Designing a minibinder against a DUF2203 domain-containing protein

The target is a DUF2203 domain-containing protein from Actinomycetes.

Target sequence: MERIFTLDEARALLPAVMREAAELIAARADLAEIDFERRTGGRSELGGLPELKGLQARIEEILSGWSEQGIEVKGIAPVLVDFPSLLDGVSVRLCWIEGERELGWYHRTELGFAGRRPL

Starting binder: GVLRFFLHFSRGFYKDLLTPEQFEEFMKIVEEAPTDEEIYEKAKDLFEKIGNPMALQILEEAAQ

Predicted starting complex, target first:
Amino acid sequence: MERIFTLDEARALLPAVMREAAELIAARADLAEIDFERRTGGRSELGGLPELKGLQARIEEILSGWSEQGIEVKGIAPVLVDFPSLLDGVSVRLCWIEGERELGWYHRTELGFAGRRPL
Amino acid sequence: GVLRFFLHFSRGFYKDLLTPEQFEEFMKIVEEAPTDEEIYEKAKDLFEKIGNPMALQILEEAAQ
């Protein structure tokens, strides 16, 4: 059974989610650099295959933590998370994308990201 | 590889942009193609055939 967040609950969690997303974004950038150097025959100062796998595992760890809280992840490049919620009895997702400074958007569950509206 | 990883964990974007049949075809590419290069080429061909510029844009950004 999915967890249903109130707007207040989701907004209270957002600062922690933003900090974890910043960590994910940093790991994502390192992963991309290691992968680029491997594909072009170079050797990254950030390491090789063991470091790449470690970064993937860290990202998965962050994602698992959000999932355990009932937060849905739409994507990681860019990072977009949804908080399942109800607005006037209608099933919605309260959504945040990396770079946004607050939780200010929602969409109906059935419409997905394309149906995004301001709160 | 890294592209497979990014596409897998970004599948929610593609689910929203594609019909269920197109999404299933895309996920088959992501899960079954043997290399990131083949994933990219097959996914690009699919999205060009469909004519979905947003799906193409997200793919290109993930493949950087």
């Amino acid at each position: 059974m999915e967890r249903i967040f109130t707007l207040d609950e989701a907004r209270a969690l957002l600062p922690a989610v933003m900090r974890e997303a910043a960590e994910l974004i940093a790991a994502r950038a390192d992963l991309a650099e290691i992968d680029f150097e491997r594909r072009t025959g170079g050797r990254s100062e950030l390491g090789g295959l063991p470091e790449l796998k470690g970064l993937q595992a860290r990202i998965e760890e962050i994602l698992s933590g959000w999932s355990e809280q009932g937060i849905e992840v739409k994507g990681i490049a860019p990072v977009l998370v949804d908080f399942p919620s109800l607005l006037d009895g209608v099933s919605v997702r309260l959504c945040w994308i990396e770079g946004e400074r607050e939780l200010g958007w929602y969409h109906r569950t059935e419409l997905g990201f394309a149906g995004r509206r301001p709160l | 590889g890294v592209l497979r990883f990014f596409l897998h964990f970004s599948r929610g974007f593609y689910k929203d942009l594609l019909t269920p049949e197109q999404f299933e075809e895309f996920m088959k590419i992501v899960e079954e193609a043997p290399t990131d290069e083949e994933i990219y080429e097959k996914a690009k061909d699919l999205f060009e055939k469909i004519g979905n510029p947003m799906a193409l844009q997200i793919l290109e950004e993930a493949a950087q």

All structures here are computed, and the effect of each mutation is inferred from the predicted interface rather than measured.

The verdict on V2Y+G12E+F13I, all in the binder's first helix, is reduced predicted binding relative to the starting design. Y2 gives up valine's contacts with target L31 and L52 and meets A32 instead. I13 reaches target F113 but leaves P78, while E12 adds packing against target K74. The lost nonpolar contacts may outweigh the gains, and the starting design remains the running best.

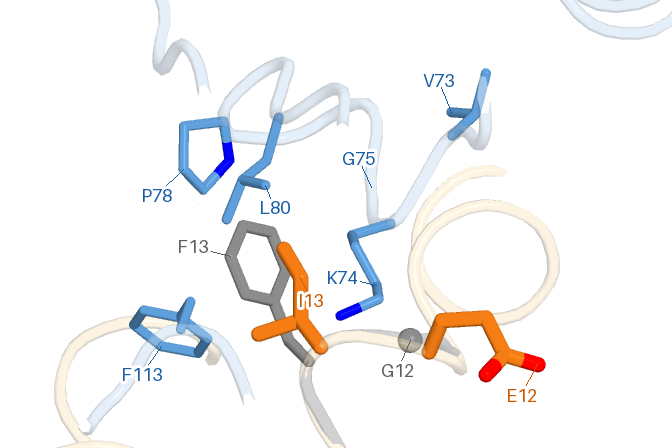
F13I and G12E near target K74, P78 and F113, with old side chains gray, new ones orange and target residues blue. Only one of the repeated predictions is pictured each time, with dashes for its possible hydrogen bonds; the text goes by what most predictions agree on, which may be fewer bonds.

With V2L+F6Y, the modelled binder appears to bind the target less tightly. Leucine is larger than valine, yet it no longer touches target L52. Y6 trades target L31 for I76, and binder F5 also leaves L31, suggesting that this hydrophobic patch is less well covered.

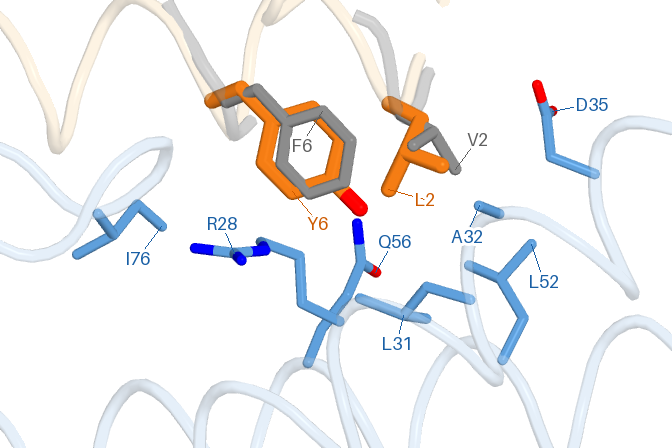
V2L and F6Y with target R28, L31, L52 and I76.

The G1L+V2W+S10I variant is set against the running best, and its predicted binding is far inferior. It cannot be placed reliably on the target, so its contacts are unknown. Tryptophan may be too bulky for valine's site, and isoleucine lacks the hydroxyl with which binder S10 can hydrogen-bond to the backbone of target I76.

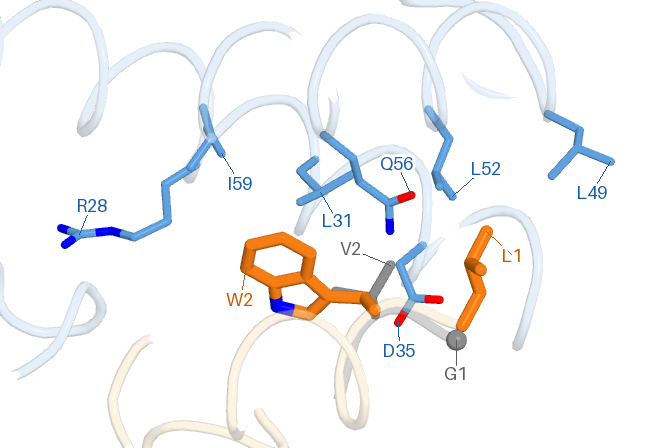
V2W and G1L laid onto the earlier design's pose, near target L31, D35, L52 and Q56.

With F9D+F13H, the binder's predicted hold on the target loosens. D9 still touches target L63 and I76, but puts a negative charge beside target E60, where repulsion is plausible. H13 replaces packing on target P78 with a hydrogen bond to its backbone. Either mutation could contribute to the loss.

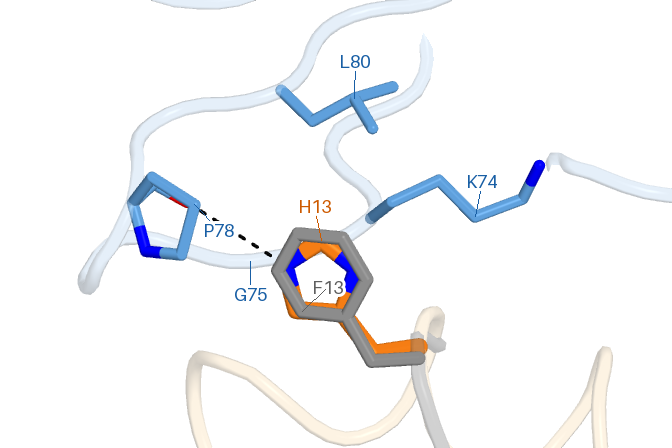
F13H with target K74, G75, P78 and L80.

The expected effect of F6I+D16E is that binding gets stronger. I6 rests on target I76, whereas phenylalanine lay against R28 and L31. E16 keeps the salt bridge to target K74 and, being one methylene longer, also reaches G112 and hydrogen-bonds to the backbone of F113. That reach may compensate for approaching the like charge of target D82. Both mutations are carried forward.

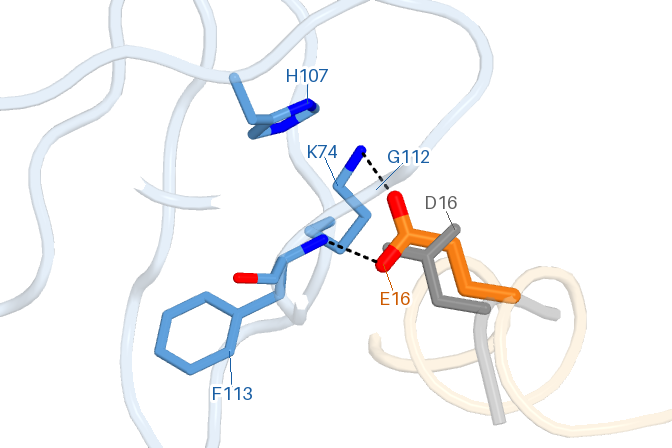
D16E with target K74, H107, G112 and F113.

After F5Y+E16N, the binder is predicted to show a large loss in affinity relative to the running best. Y5 retains the packing on target L31, Q56, I59 and E60, and adds hydrogen bonds to E60 and the Q56 backbone. The short, neutral N16, however, loses both the salt bridge to target K74 and the bond to F113, making it the likelier cause.

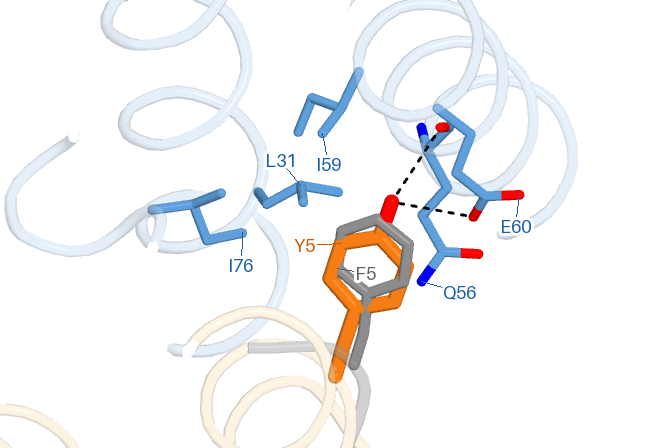
F5Y with target L31, Q56, I59 and E60.

The verdict on F5I+I6V+E16K is greatly reduced predicted binding. No dependable bound structure emerges, so only chemistry can guide the explanation. Lysine would bring a positive charge to target K74 in place of a salt-bridge partner, while the other mutations shrink two hydrophobic side chains at the interface.

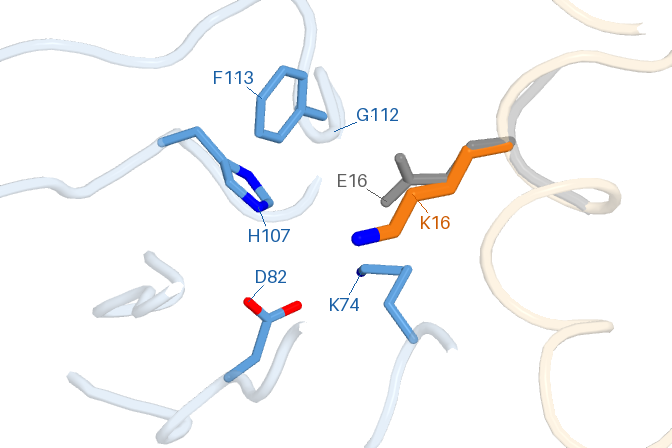
E16K laid onto the earlier design's pose, near target K74, D82 and F113.

With I6L+S10M, the binder is predicted to bind less tightly. L6 touches target I76 as isoleucine did. M10 lies against target G75, I76 and A77 but forfeits serine's hydrogen bond to the I76 backbone, and binder F13 shifts from target G75 and P78 to F113. Added bulk at position 10 seems a poor exchange for that bond.

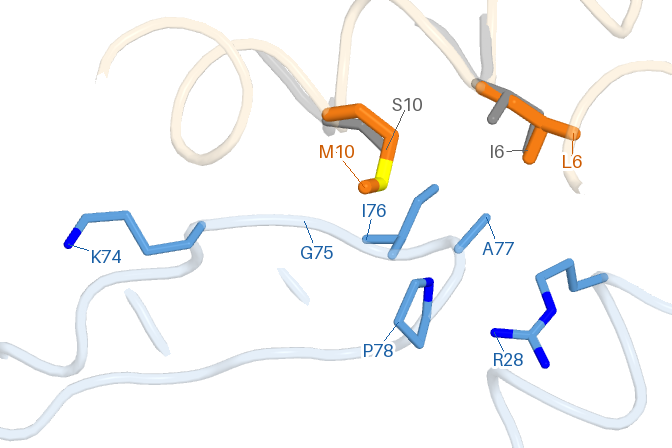
S10M and I6L with target G75, I76 and A77.

Set against the running best, the F9H+K49E+E61Y variant is found to be superior in predicted binding. H9 preserves the packing on target E60, L63 and I76, and its polar ring adds a hydrogen bond to E60. In the fourth helix, binder position 61 previously had no lasting contact; as tyrosine it lies against target A77 and P78 and hydrogen-bonds to E98. Either gain could explain the result, whereas position 49, in the third helix, engages the target steadily in neither form. All three mutations are kept.

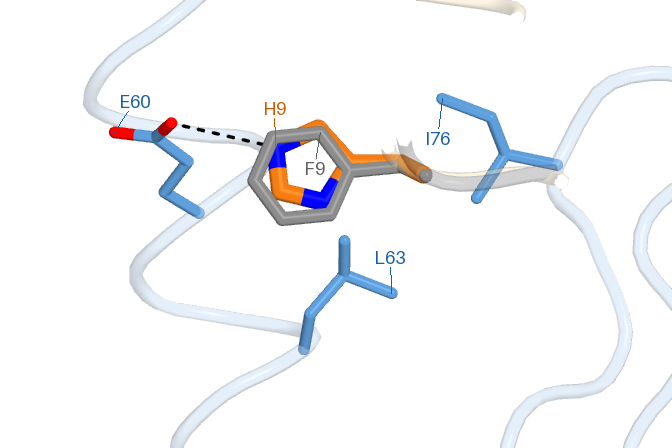
F9H with target E60, L63 and I76.

With I6L+G12E, the binder's computed hold on the target tightens, and both mutations join the running best. L6 now spans target R28, I76 and A77, where isoleucine met only I76. E12 keeps the backbone hydrogen bond to target K74 and adds packing against it, while binder I58 gains contact with target P78. Both mutations appeared earlier in losing variants, so their companions there may have been at fault, or the changed background may matter.

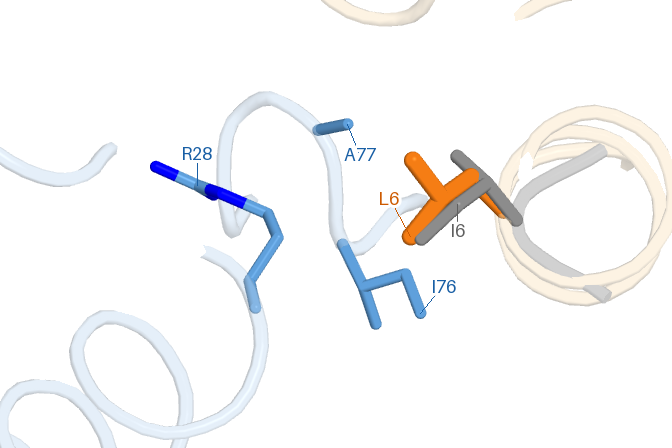
I6L with target R28, I76 and A77.

The predicted effect of E12W+Y61W is that binding gets weaker. W12 still touches target K74 but loses the backbone hydrogen bond. In the running best, Y61 hydrogen-bonds to both target R28 and E98; W61 covers the same residues and makes neither bond. Larger rings apparently do not make up for these polar links.

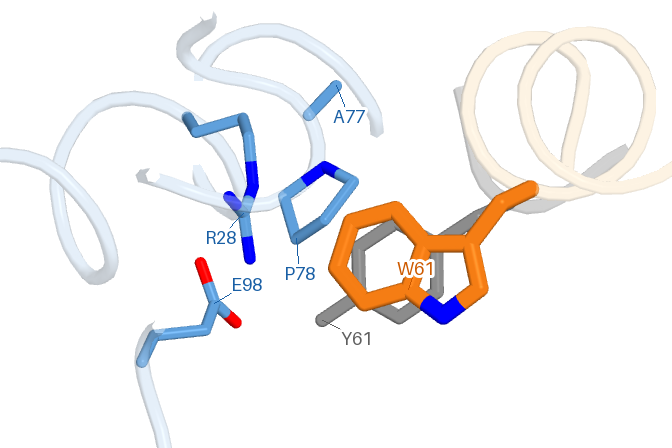
Y61W with target R28, A77, P78 and E98.

After L6F+R11E+M54L, the binder is expected to lose affinity relative to the running best. F6 exchanges target I76 for L31, and binder I58 parts from target P78, which may account for the decline. The other mutations offer little explanation: position 11 only grazes target K74 either way, and L54 meets target F113 as methionine did.

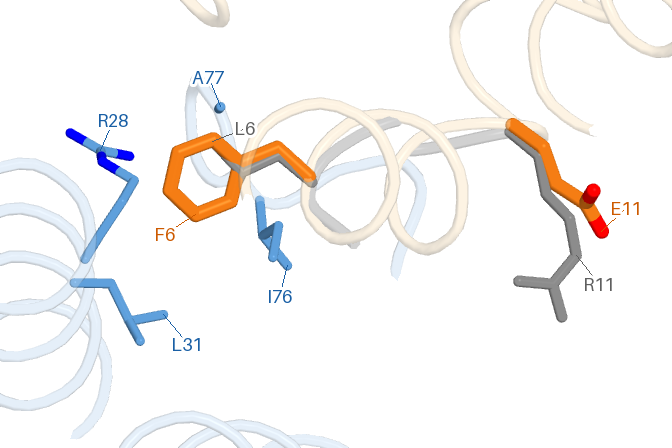
L6F and R11E with target R28, L31, I76 and A77.

The computed verdict on V2Y+A62W is reduced binding. Y2 again loses target L52. Where alanine only brushed target A77, W62 contacts R28, A77 and P78 and hydrogen-bonds to the A77 backbone. But binder Y61 loses target R28 and binder I58 loses target P78, so the tryptophan may be displacing useful neighbours.

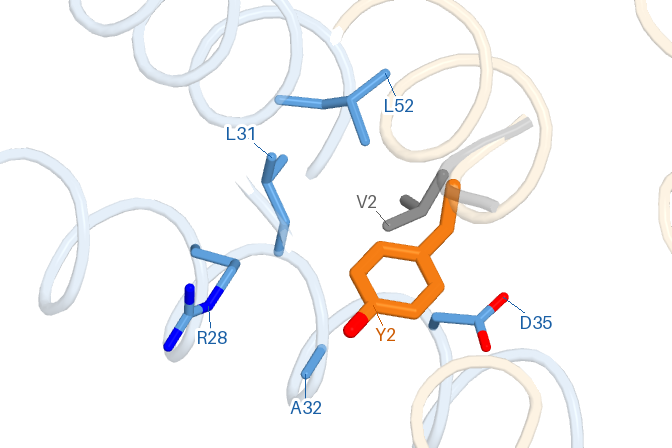
V2Y with target L31, A32, D35 and L52.

With V2K+H9I, the modelled binder appears to bind far less tightly. K2 touches target D35 without forming a salt bridge and gives up L52. I9 retains target L63 and I76 but loses both the packing and the hydrogen bond with E60, suggesting that an aliphatic side chain serves only the nonpolar part of this site.

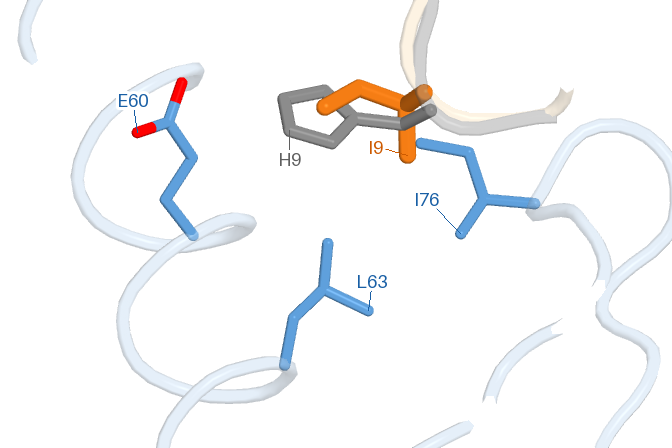
H9I with target E60, L63 and I76.

The L6W+F13Y variant is set against the running best, and its modelled binding is far inferior. W6 adds contact with target L31, which binder F5 then lacks. Y13 hydrogen-bonds to the backbone of target P78 but leaves F113. Binder I58 also loses target P78, and binder Y61 its bond to target R28, so the larger side chains may crowd the surrounding interface.

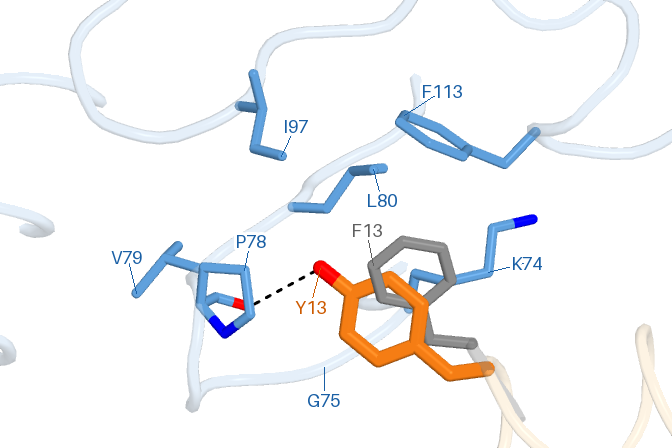
F13Y with target K74, P78, L80 and F113.

With R11V+E16Q, the binder's predicted hold loosens sharply. Position 11 remains at the fringe of the interface. Q16 matches glutamate in length and keeps the hydrogen bond to target F113, but loses the salt bridge to K74 and the contact with G112. Together with the asparagine and lysine variants, this points to the importance of the negative charge.

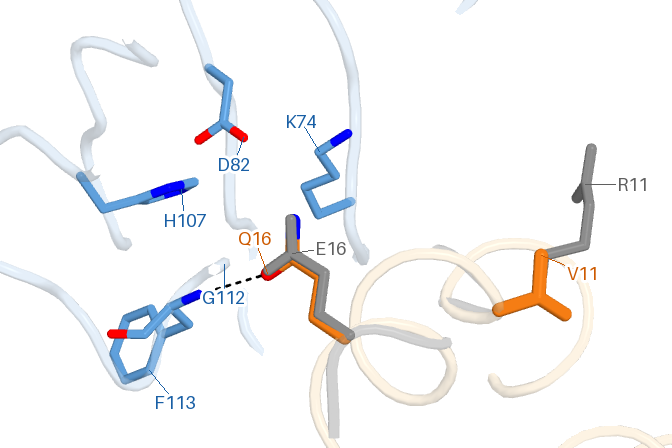
E16Q and R11V with target K74, D82, G112 and F113.

The expected effect of L6A+H9I is that binding gets much weaker. The small A6 loses target R28 and scarcely reaches I76 and A77, while I9 again lacks histidine's hydrogen bond to target E60. Both losses plausibly contribute.

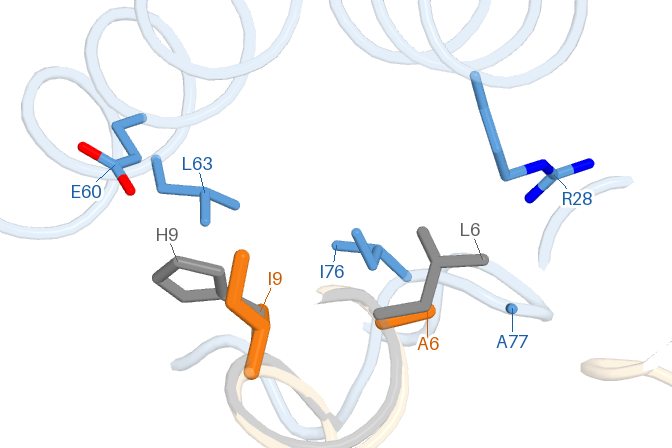
H9I and L6A with target R28, E60, L63, I76 and A77.

The best design overall carries F6L+F9H+G12E+D16E+K49E+E61Y. Its interface is modelled with confidence, and its predicted binding is far better than that of the starting design.

Final binder: GVLRFLLHHSREFYKELLTPEQFEEFMKIVEEAPTDEEIYEKAKDLFEEIGNPMALQILEYAAQ

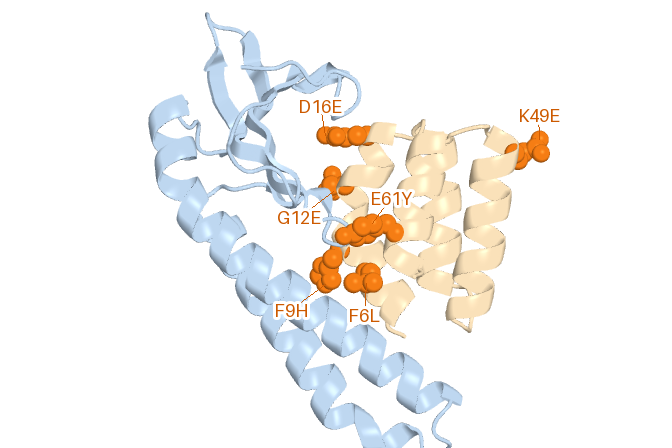
The final complex, with the target pale blue, the binder pale orange and side chains that differ from the start as orange spheres.

The predictions favor a binder whose first helix carries most of the interface, although each preference is inferred from mutations made in combination. Its nonpolar side chains should fit closely: a small V2 against target L31 and L52, an aromatic F5 against target L31 and I59, L6 across target R28, I76 and A77, and F13 over target P78, L80 and F113. Among polar contacts, they favor H9 bonding to target E60, S10 to the target I76 backbone, the backbones of E12 and F13 pairing with that of target K74, and especially a long, acidic E16 bridging to the same lysine. From the fourth helix, Y61 offers a ring for target A77 and P78 and a hydroxyl for R28 and E98, supported by packing from binder M54 and I58.

The predictions disfavor removing or reversing the charge at binder position 16, placing an acidic or aliphatic residue at 9, and replacing the phenylalanine at 13. They also argue against added bulk at 2, 10 or 62, tryptophan at 12 or 61, and either an aromatic ring or alanine at 6. On this target, new contacts appear most useful when they leave the existing hydrogen bonds and the salt bridge intact.